An arginine, set in a strand near a phenylalanine and a tyrosine, marks this site on a C2 domain-containing protein from Putridiphycobacter roseus. The binder is an antibody Fv. All structures and binding effects here are predicted by computer, and none is measured in a laboratory.

Target: MFTACQKKGCQTIYAINYSPSAEKQDGSCIYYTKGNISKIELSNFPKMDLNNEPWDADSPADIFIRYTDSMDVVKYQTAELVDVNDVVSWIFPLPIGFNKNEGVVYFKVYEADDFTVESMGIIPLDFDAYMHEANNELNKYPDSIMVSQDEIELKIFVDWTV

Starting design: VH: QVQLQESGGDLVKPGGSLRLSCAASGFTFNYGYSNWVRQAPGKGLEWLSSIWWDGSYINYADSVKGRFTISRDNAKNSLYLQMNSLRAEDTAVYYCARESFEQGIGGELAYWGQGTLVTVSS VL: QSALTQPPSASGSPGQSVTISCTGTSSGGGGLEFMSWYQQHPGKAPKLMIYEVSKRPSGVPDRFSGSKSGNTASLTVSGLQAEDEADYFCSSLAGARRAVFGGGTKLTVL

Structure prediction before any mutation:
Amino acid sequence: MFTACQKKGCQTIYAINYSPSAEKQDGSCIYYTKGNISKIELSNFPKMDLNNEPWDADSPADIFIRYTDSMDVVKYQTAELVDVNDVVSWIFPLPIGFNKNEGVVYFKVYEADDFTVESMGIIPLDFDAYMHEANNELNKYPDSIMVSQDEIELKIFVDWTV
Amino acid sequence: QVQLQESGGDLVKPGGSLRLSCAASGFTFNYGYSNWVRQAPGKGLEWLSSIWWDGSYINYADSVKGRFTISRDNAKNSLYLQMNSLRAEDTAVYYCARESFEQGIGGELAYWGQGTLVTVSS
Amino acid sequence: QSALTQPPSASGSPGQSVTISCTGTSSGGGGLEFMSWYQQHPGKAPKLMIYEVSKRPSGVPDRFSGSKSGNTASLTVSGLQAEDEADYFCSSLAGARRAVFGGGTKLTVL
């Protein structure tokens, strides 16, 4: 009497332990459902304010980023980087975490001067679009996410976790 | 419960020096700017100085730049203000204050100590 | 001179509503998304009552509300109670996270 021995494993292609040789799904699939932001790079931003004037007449812009959840609750805010002329980055000394199903988050980019803080722009990001439960896309769990809106370009570095 | 406690306020003569301390407790995360703010008797609030949590960014009001030095010791969860060349107009209650990301408040001063009085008088 | 102007005093009777204004100068104009309000009782530290124009920290009663129109922020205290008698300072955020304070308004509950 011959009994075929089916190789069991995770057959879901977007699971982190996907087994292409598995012949039967066994409920062993593991997914990243969380992540931490480790770094943000700002590679482009508007050179002029809403009045078509330089942000700071005496020097280049002093810039910081505010990260909020979908309810506009502040999760993180960087220090100001002074005299920004080139690609700049903020290294996060403690991981800033996010979880699956937390909705769209916002990266708000500000210019600061001696008397005011003005918005340069707001970039939405939905981390769920990069997890297994979004579309079954081949770019799931990328090490970094490029987001752009108008003249602002950010690269968001992510450490995904279970 | 988050608490800030200032100490070191005293009576000093003009030209003297004094060091203020602010001890923080009840924090599990020491992120953000910590600040010194003063209030002269019967007057409003005046921001003096701020320091980023890792010490990498330090700012001063023009009124104290060159005379006051802010510093911090993260191992002791403490903030300091070294005040030199004191003047009569430095007489005030000195507060430490900071942001609260655990309440989702960044930029605004959610936590304040009770203040310590500095009197500069002959 | 402060970049934020407040009336020096305001008053109301218990149960009434009072609004305190805070106006920026032209040199301090711009989108002031970071307007805030602090309450200070005599001999006590300031307490943050409103941040980001209209948001309340946890534990602040909803009878305290904030708004902005143009270059003027407003704090409204409804249902006035005796314990609301205090000084109220508006504040805006400037570069390097520097707090700019108004001169303060003494609220008297009649």

Numbering is sequential along each chain. Binder residues are marked heavy or light, and all others belong to the target.

## Round 1: heavy 31

Problem: What does heavy Tyr31→Ile do in CDR-H1?

Solution: It is far superior to the start by the score and becomes the current lead. Isoleucine keeps the packing against Tyr76, which heavy Trp52 now joins, while light Ala94 loses Phe115. The smaller hydrophobic side chain may let the neighboring loops fit more closely.

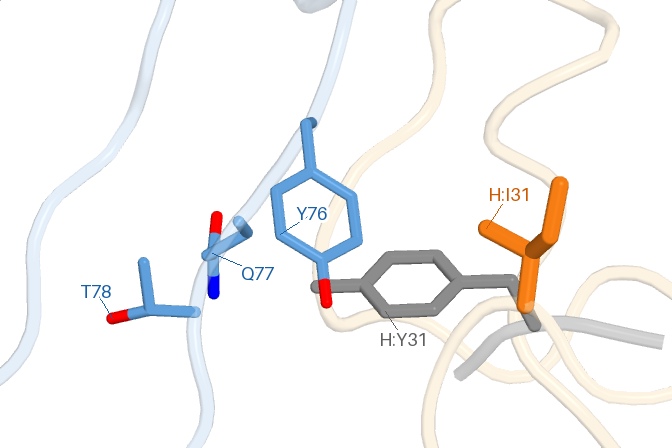
Heavy Tyr31→Ile beside Tyr76, with the old side chain gray, the new orange and target residues blue. Dashes in these pictures mark polar contacts in a single prediction; a bond that most other predictions lack is treated as absent in the text.

## Round 2: light 97

Problem: How does light Arg97→Lys fare in CDR-L3?

Solution: It is predicted to be very harmful. Both residues hydrogen-bond to Glu80 through their backbone, but lysine loses arginine's packing on Gln77 and its bond to the Thr78 backbone. Arginine's broad guanidinium group apparently offers more than charge.

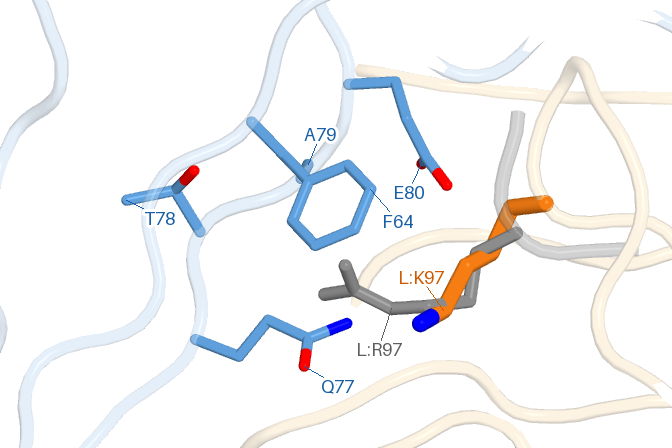
Light Arg97→Lys near Gln77, Thr78 and Glu80.

## Round 3: heavy 106, light 33 and 92

Problem: What follows from heavy Gly106→Asp, light Glu33→Arg and light Ser92→Val?

Solution: The trio is far inferior by the score. In the current lead, heavy Gly106 hydrogen-bonds to Arg66 through its backbone, and light Glu33 bonds to Tyr110. The variant has no reliable pose, so the cause is unclear.

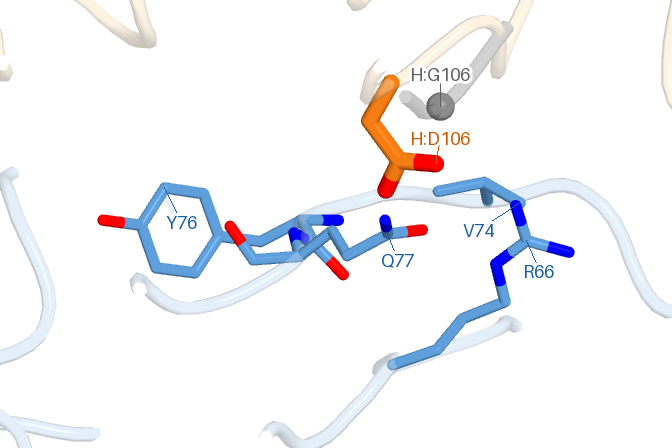
Heavy Gly106→Asp near Arg66, overlaid on the earlier pose.

## Round 4: heavy 107, light 34 and 96

Problem: What about heavy Gly107→Arg, light Phe34→Tyr and light Ala96→Trp?

Solution: Great harm is predicted, and the model cannot place the variant confidently. Light Phe34 normally rests against Phe64, Arg66, Tyr110 and Val117. All three replacements are larger, so crowding is plausible.

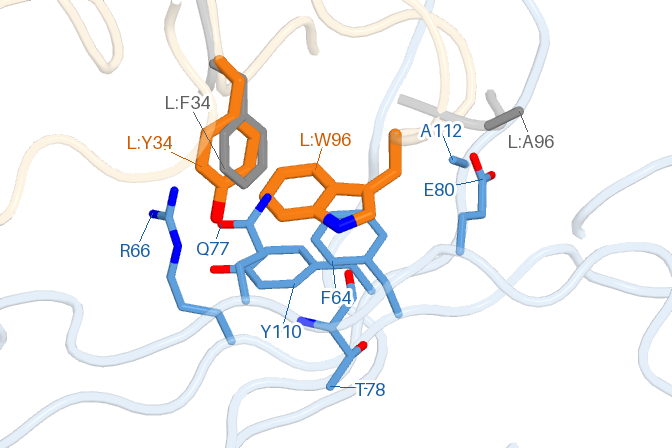
Light Ala96→Trp and Phe34→Tyr near Glu80 and Tyr110, overlaid on the earlier pose.

## Round 5: light 94

Problem: How does CDR-L3 take light Ala94→Met?

Solution: By the score, it is much inferior. Alanine only grazes Glu80, Asp113 and Asp114; methionine packs against Asp114, while heavy Phe101 loses Val74. A long nonpolar side chain probably suits this acidic patch poorly.

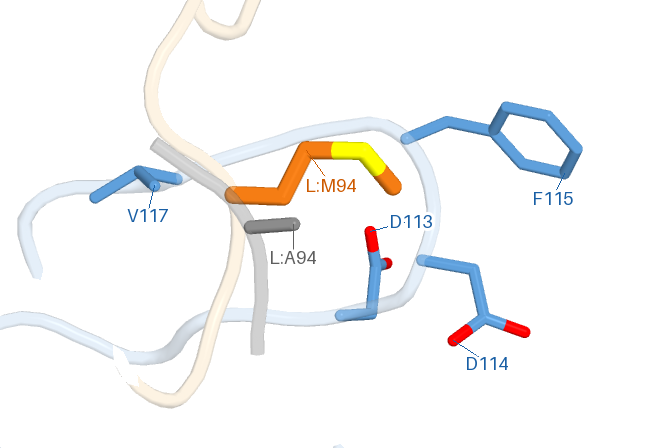
Light Ala94→Met beside Asp113 and Asp114.

## Round 6: heavy 101 and 104, light 95

Problem: What comes of heavy Phe101→Tyr, heavy Gly104→Ala and light Gly95→Tyr?

Solution: Together they are predicted to be very harmful. Heavy Tyr101 adds a hydrogen bond to the Gln77 backbone, and heavy Ala104 remains peripheral. Light Tyr95 trades glycine's backbone bond with Asp113 for packing on Asp62, and light Ala96 loses its bond to Glu80. Disturbing CDR-L3 may outweigh the gain.

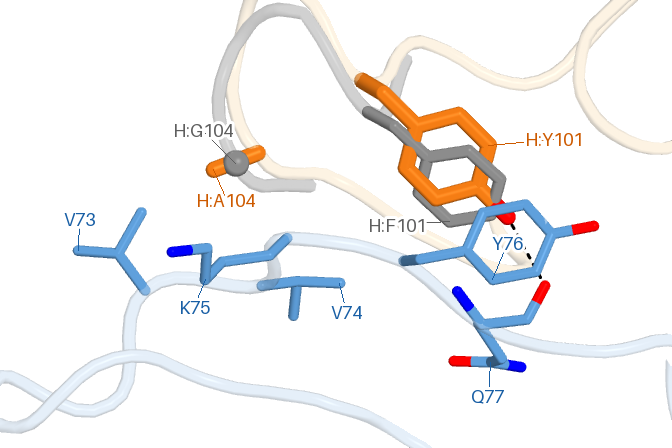
Heavy Phe101→Tyr and Gly104→Ala near Val74, Tyr76 and Gln77.

## Round 7: light 34, 55 and 92

Problem: How do light Phe34→His, Lys55→Tyr and Ser92→Lys perform?

Solution: They are far inferior by the score, and no dependable pose emerges. Light Lys55 and Ser92 make little contact in the current lead, so a more polar ring at the well-packed light 34 is a suspect, though an unproven one.

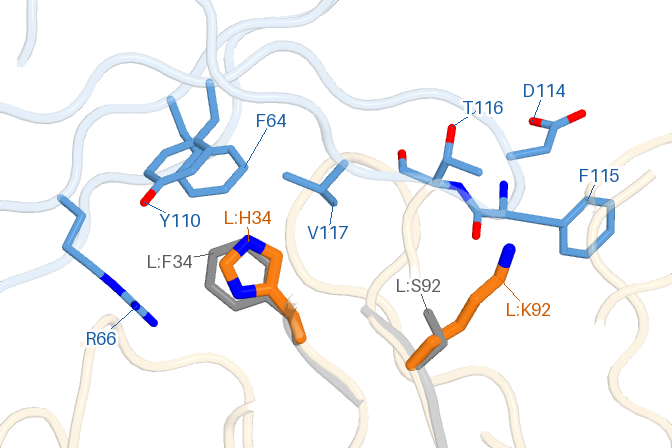
Light Phe34→His and Ser92→Lys near Tyr110 and Phe115, overlaid on the earlier pose.

## Round 8: heavy 57, light 52 and 96

Problem: What happens with heavy Tyr57→Val, light Glu52→Asp and light Ala96→Ser?

Solution: The set is predicted to be helpful and becomes the current lead. Heavy Val57 keeps Ala79 but gives up Leu81, light Asp52 preserves the Arg66 salt bridge, and light Ser96 drops the backbone bond to Glu80. Heavy Tyr33 gains a hydrogen bond to Glu80, and light Lys55 gains one to the Asp72 backbone. No single mutation can take the credit.

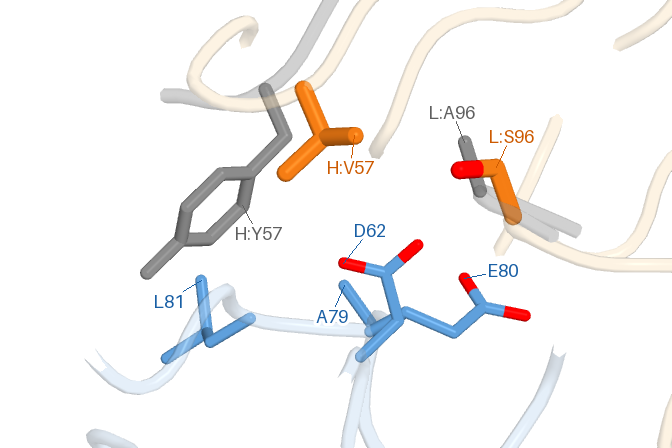
Heavy Tyr57→Val and light Ala96→Ser near Ala79, Glu80 and Leu81.

## Round 9: heavy 57

Problem: What is the effect of heavy Val57→Ile in CDR-H2?

Solution: It is much inferior by the score. Both side chains pack against Ala79, so the contacts do not explain the drop.

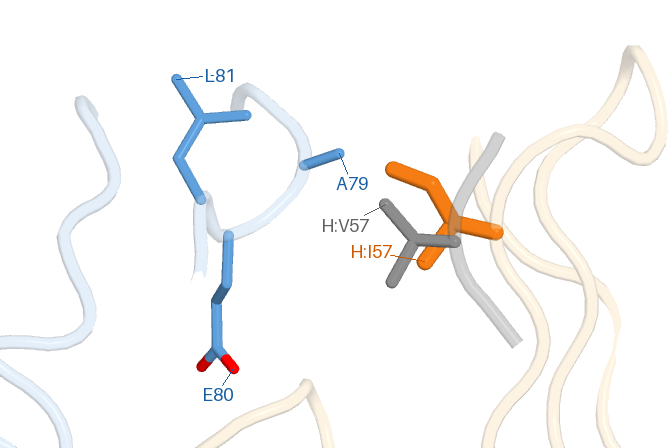
Heavy Val57→Ile beside Ala79.

## Round 10: heavy 106, light 93 and 96

Problem: Where do heavy Gly106→Lys, light Leu93→Phe and light Ser96→Lys lead?

Solution: The prediction is strongly harmful. Heavy Lys106 keeps the Arg66 bond and reaches Val74 and Gln77, while heavy Phe101 leaves those two and Tyr76 for Ile96. Light Phe93 packs against Phe64 and Val117, and light Lys96 against Asp62. Burying lysine near Arg66 could be costly, but this is not isolated.

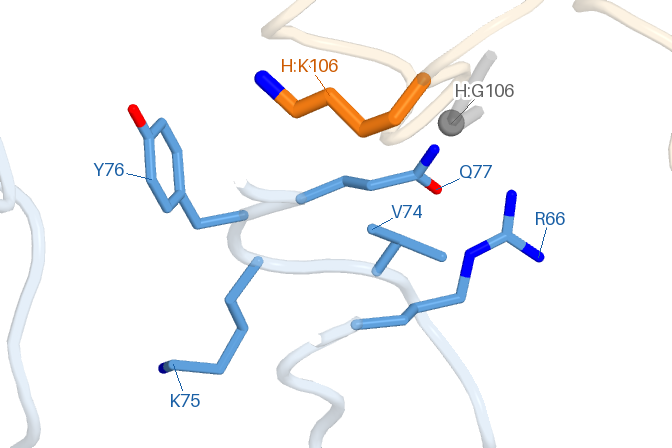
Heavy Gly106→Lys near Arg66, Val74 and Gln77.

## Round 11: light 96

Problem: What does light Ser96→Asp do?

Solution: It is far inferior by the score, leaving the pose uncertain. Serine sits at the edge of Asp62 and Glu80, which would probably repel another acid.

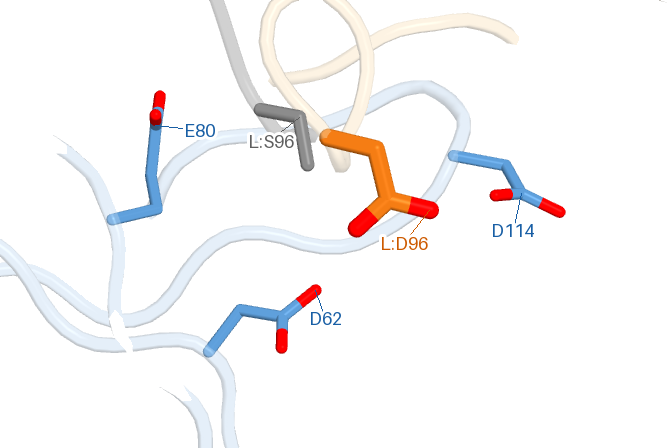
Light Ser96→Asp near Asp62 and Glu80, overlaid on the earlier pose.

## Round 12: light 26

Problem: How does light Ser26→Trp fare in CDR-L1?

Solution: It is predicted to be harmless, with no clear benefit, and is not kept. Serine brushes Thr116, whereas tryptophan lies against both Phe115 and Thr116. This extra packing seems to add little.

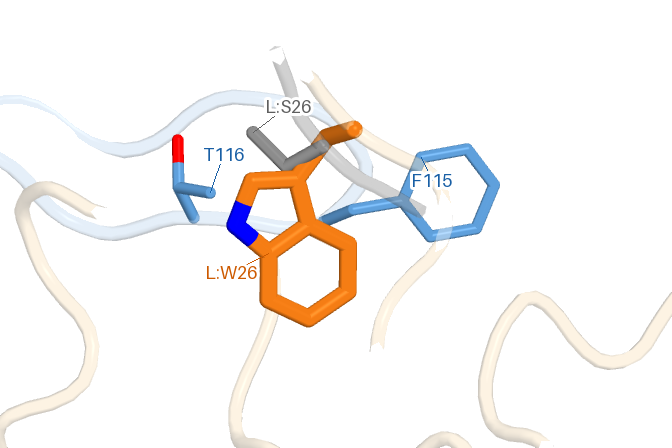
Light Ser26→Trp beside Phe115 and Thr116.

## Round 13: heavy 29

Problem: What follows from heavy Phe29→Asp in CDR-H1?

Solution: The variant is about level by the score, and the current lead stays. Phenylalanine packs against Pro95, while aspartate holds no lasting contact, suggesting that this interaction is dispensable.

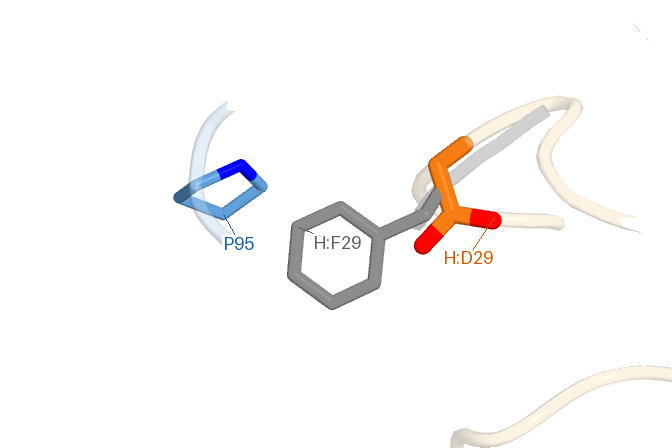
Heavy Phe29→Asp near Pro95.

## Round 14: heavy 106 and 108, light 26

Problem: What about heavy Gly106→Phe, heavy Glu108→Tyr and light Ser26→Trp?

Solution: The combination is superior by the score and becomes the current lead. Heavy Phe106 keeps the backbone bond to Arg66 and takes over Val74, Tyr76 and Gln77 from heavy Phe101, which moves to Pro95 and Ile96. Heavy Tyr108, like the glutamate, only skims Arg66, and light Trp26 rests on Thr116. Since the tryptophan alone changed little, wider aromatic coverage by CDR-H3 is a plausible explanation.

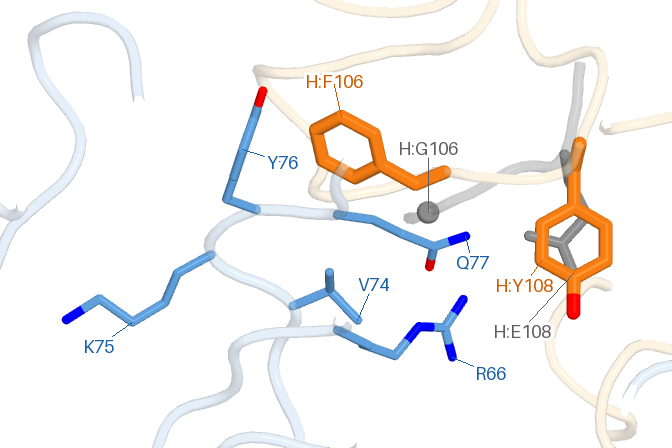
Heavy Gly106→Phe and Glu108→Tyr near Arg66, Val74, Tyr76 and Gln77.

## Round 15: heavy 31, light 26 and 52

Problem: What comes of heavy Ile31→Tyr, light Trp26→Ser and light Asp52→Glu?

Solution: These reversions are predicted to be very harmful. Heavy Tyr31 bonds to the Gln77 backbone but loses Pro93, and heavy Phe101 slips from Pro95 and Ile96 to Leu94. Light Ser26 loses the Thr116 packing, while light Glu52 retains the salt bridge. Round 1 points to the tyrosine as a likely contributor.

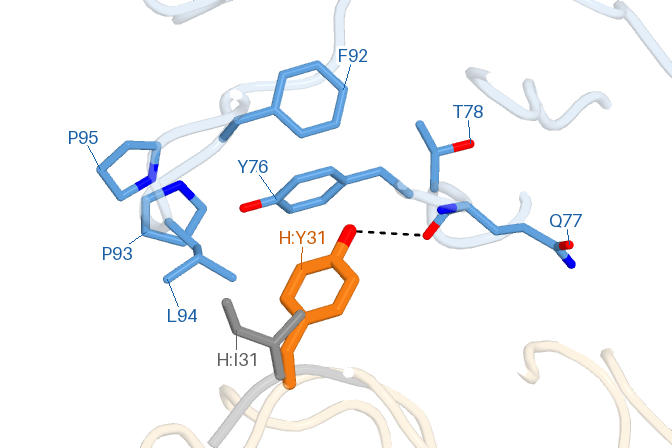
Heavy Ile31→Tyr near Tyr76, Gln77 and Pro93.

## The final design

The best design comes from round 14 and is far superior to the start by the score, with a confidently predicted interface. It carries heavy Ile31, Val57, Phe106 and Tyr108, and light Trp26, Asp52 and Ser96.

Final design: VH: QVQLQESGGDLVKPGGSLRLSCAASGFTFNIGYSNWVRQAPGKGLEWLSSIWWDGSVINYADSVKGRFTISRDNAKNSLYLQMNSLRAEDTAVYYCARESFEQGIFGYLAYWGQGTLVTVSS VL: QSALTQPPSASGSPGQSVTISCTGTWSGGGGLEFMSWYQQHPGKAPKLMIYDVSKRPSGVPDRFSGSKSGNTASLTVSGLQAEDEADYFCSSLAGSRRAVFGGGTKLTVL

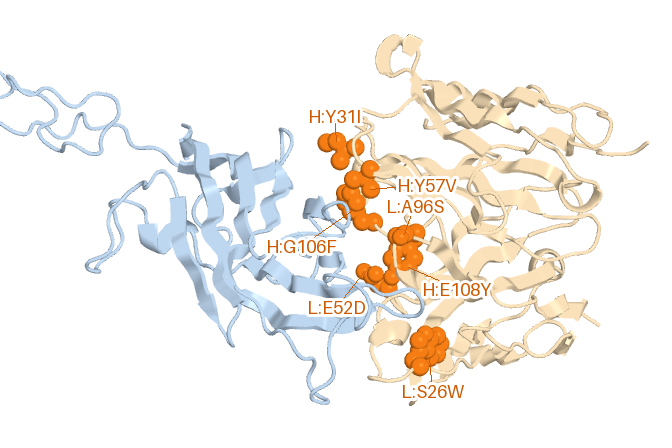
The final complex, with the target pale blue, the binder pale orange and mutated side chains as orange spheres.

## What the target wants

The predictions favor hydrophobic cover around Tyr76, with isoleucine at heavy 31 and tryptophan at heavy 52. Phenylalanines at heavy 101 and 106 and valine at heavy 57 extend that cover, although their gains come only within grouped mutations. In the best model, Arg66 meets the heavy 106 backbone, an acid at light 52 and phenylalanine at light 34.

Near Thr78 and Glu80, the predictions favor arginine at light 97 and small residues at light 94 to 96. They disfavor lysine at light 97, methionine at light 94, aspartate at light 96 and isoleucine at heavy 57. Light 26 and heavy 29 appear more forgiving.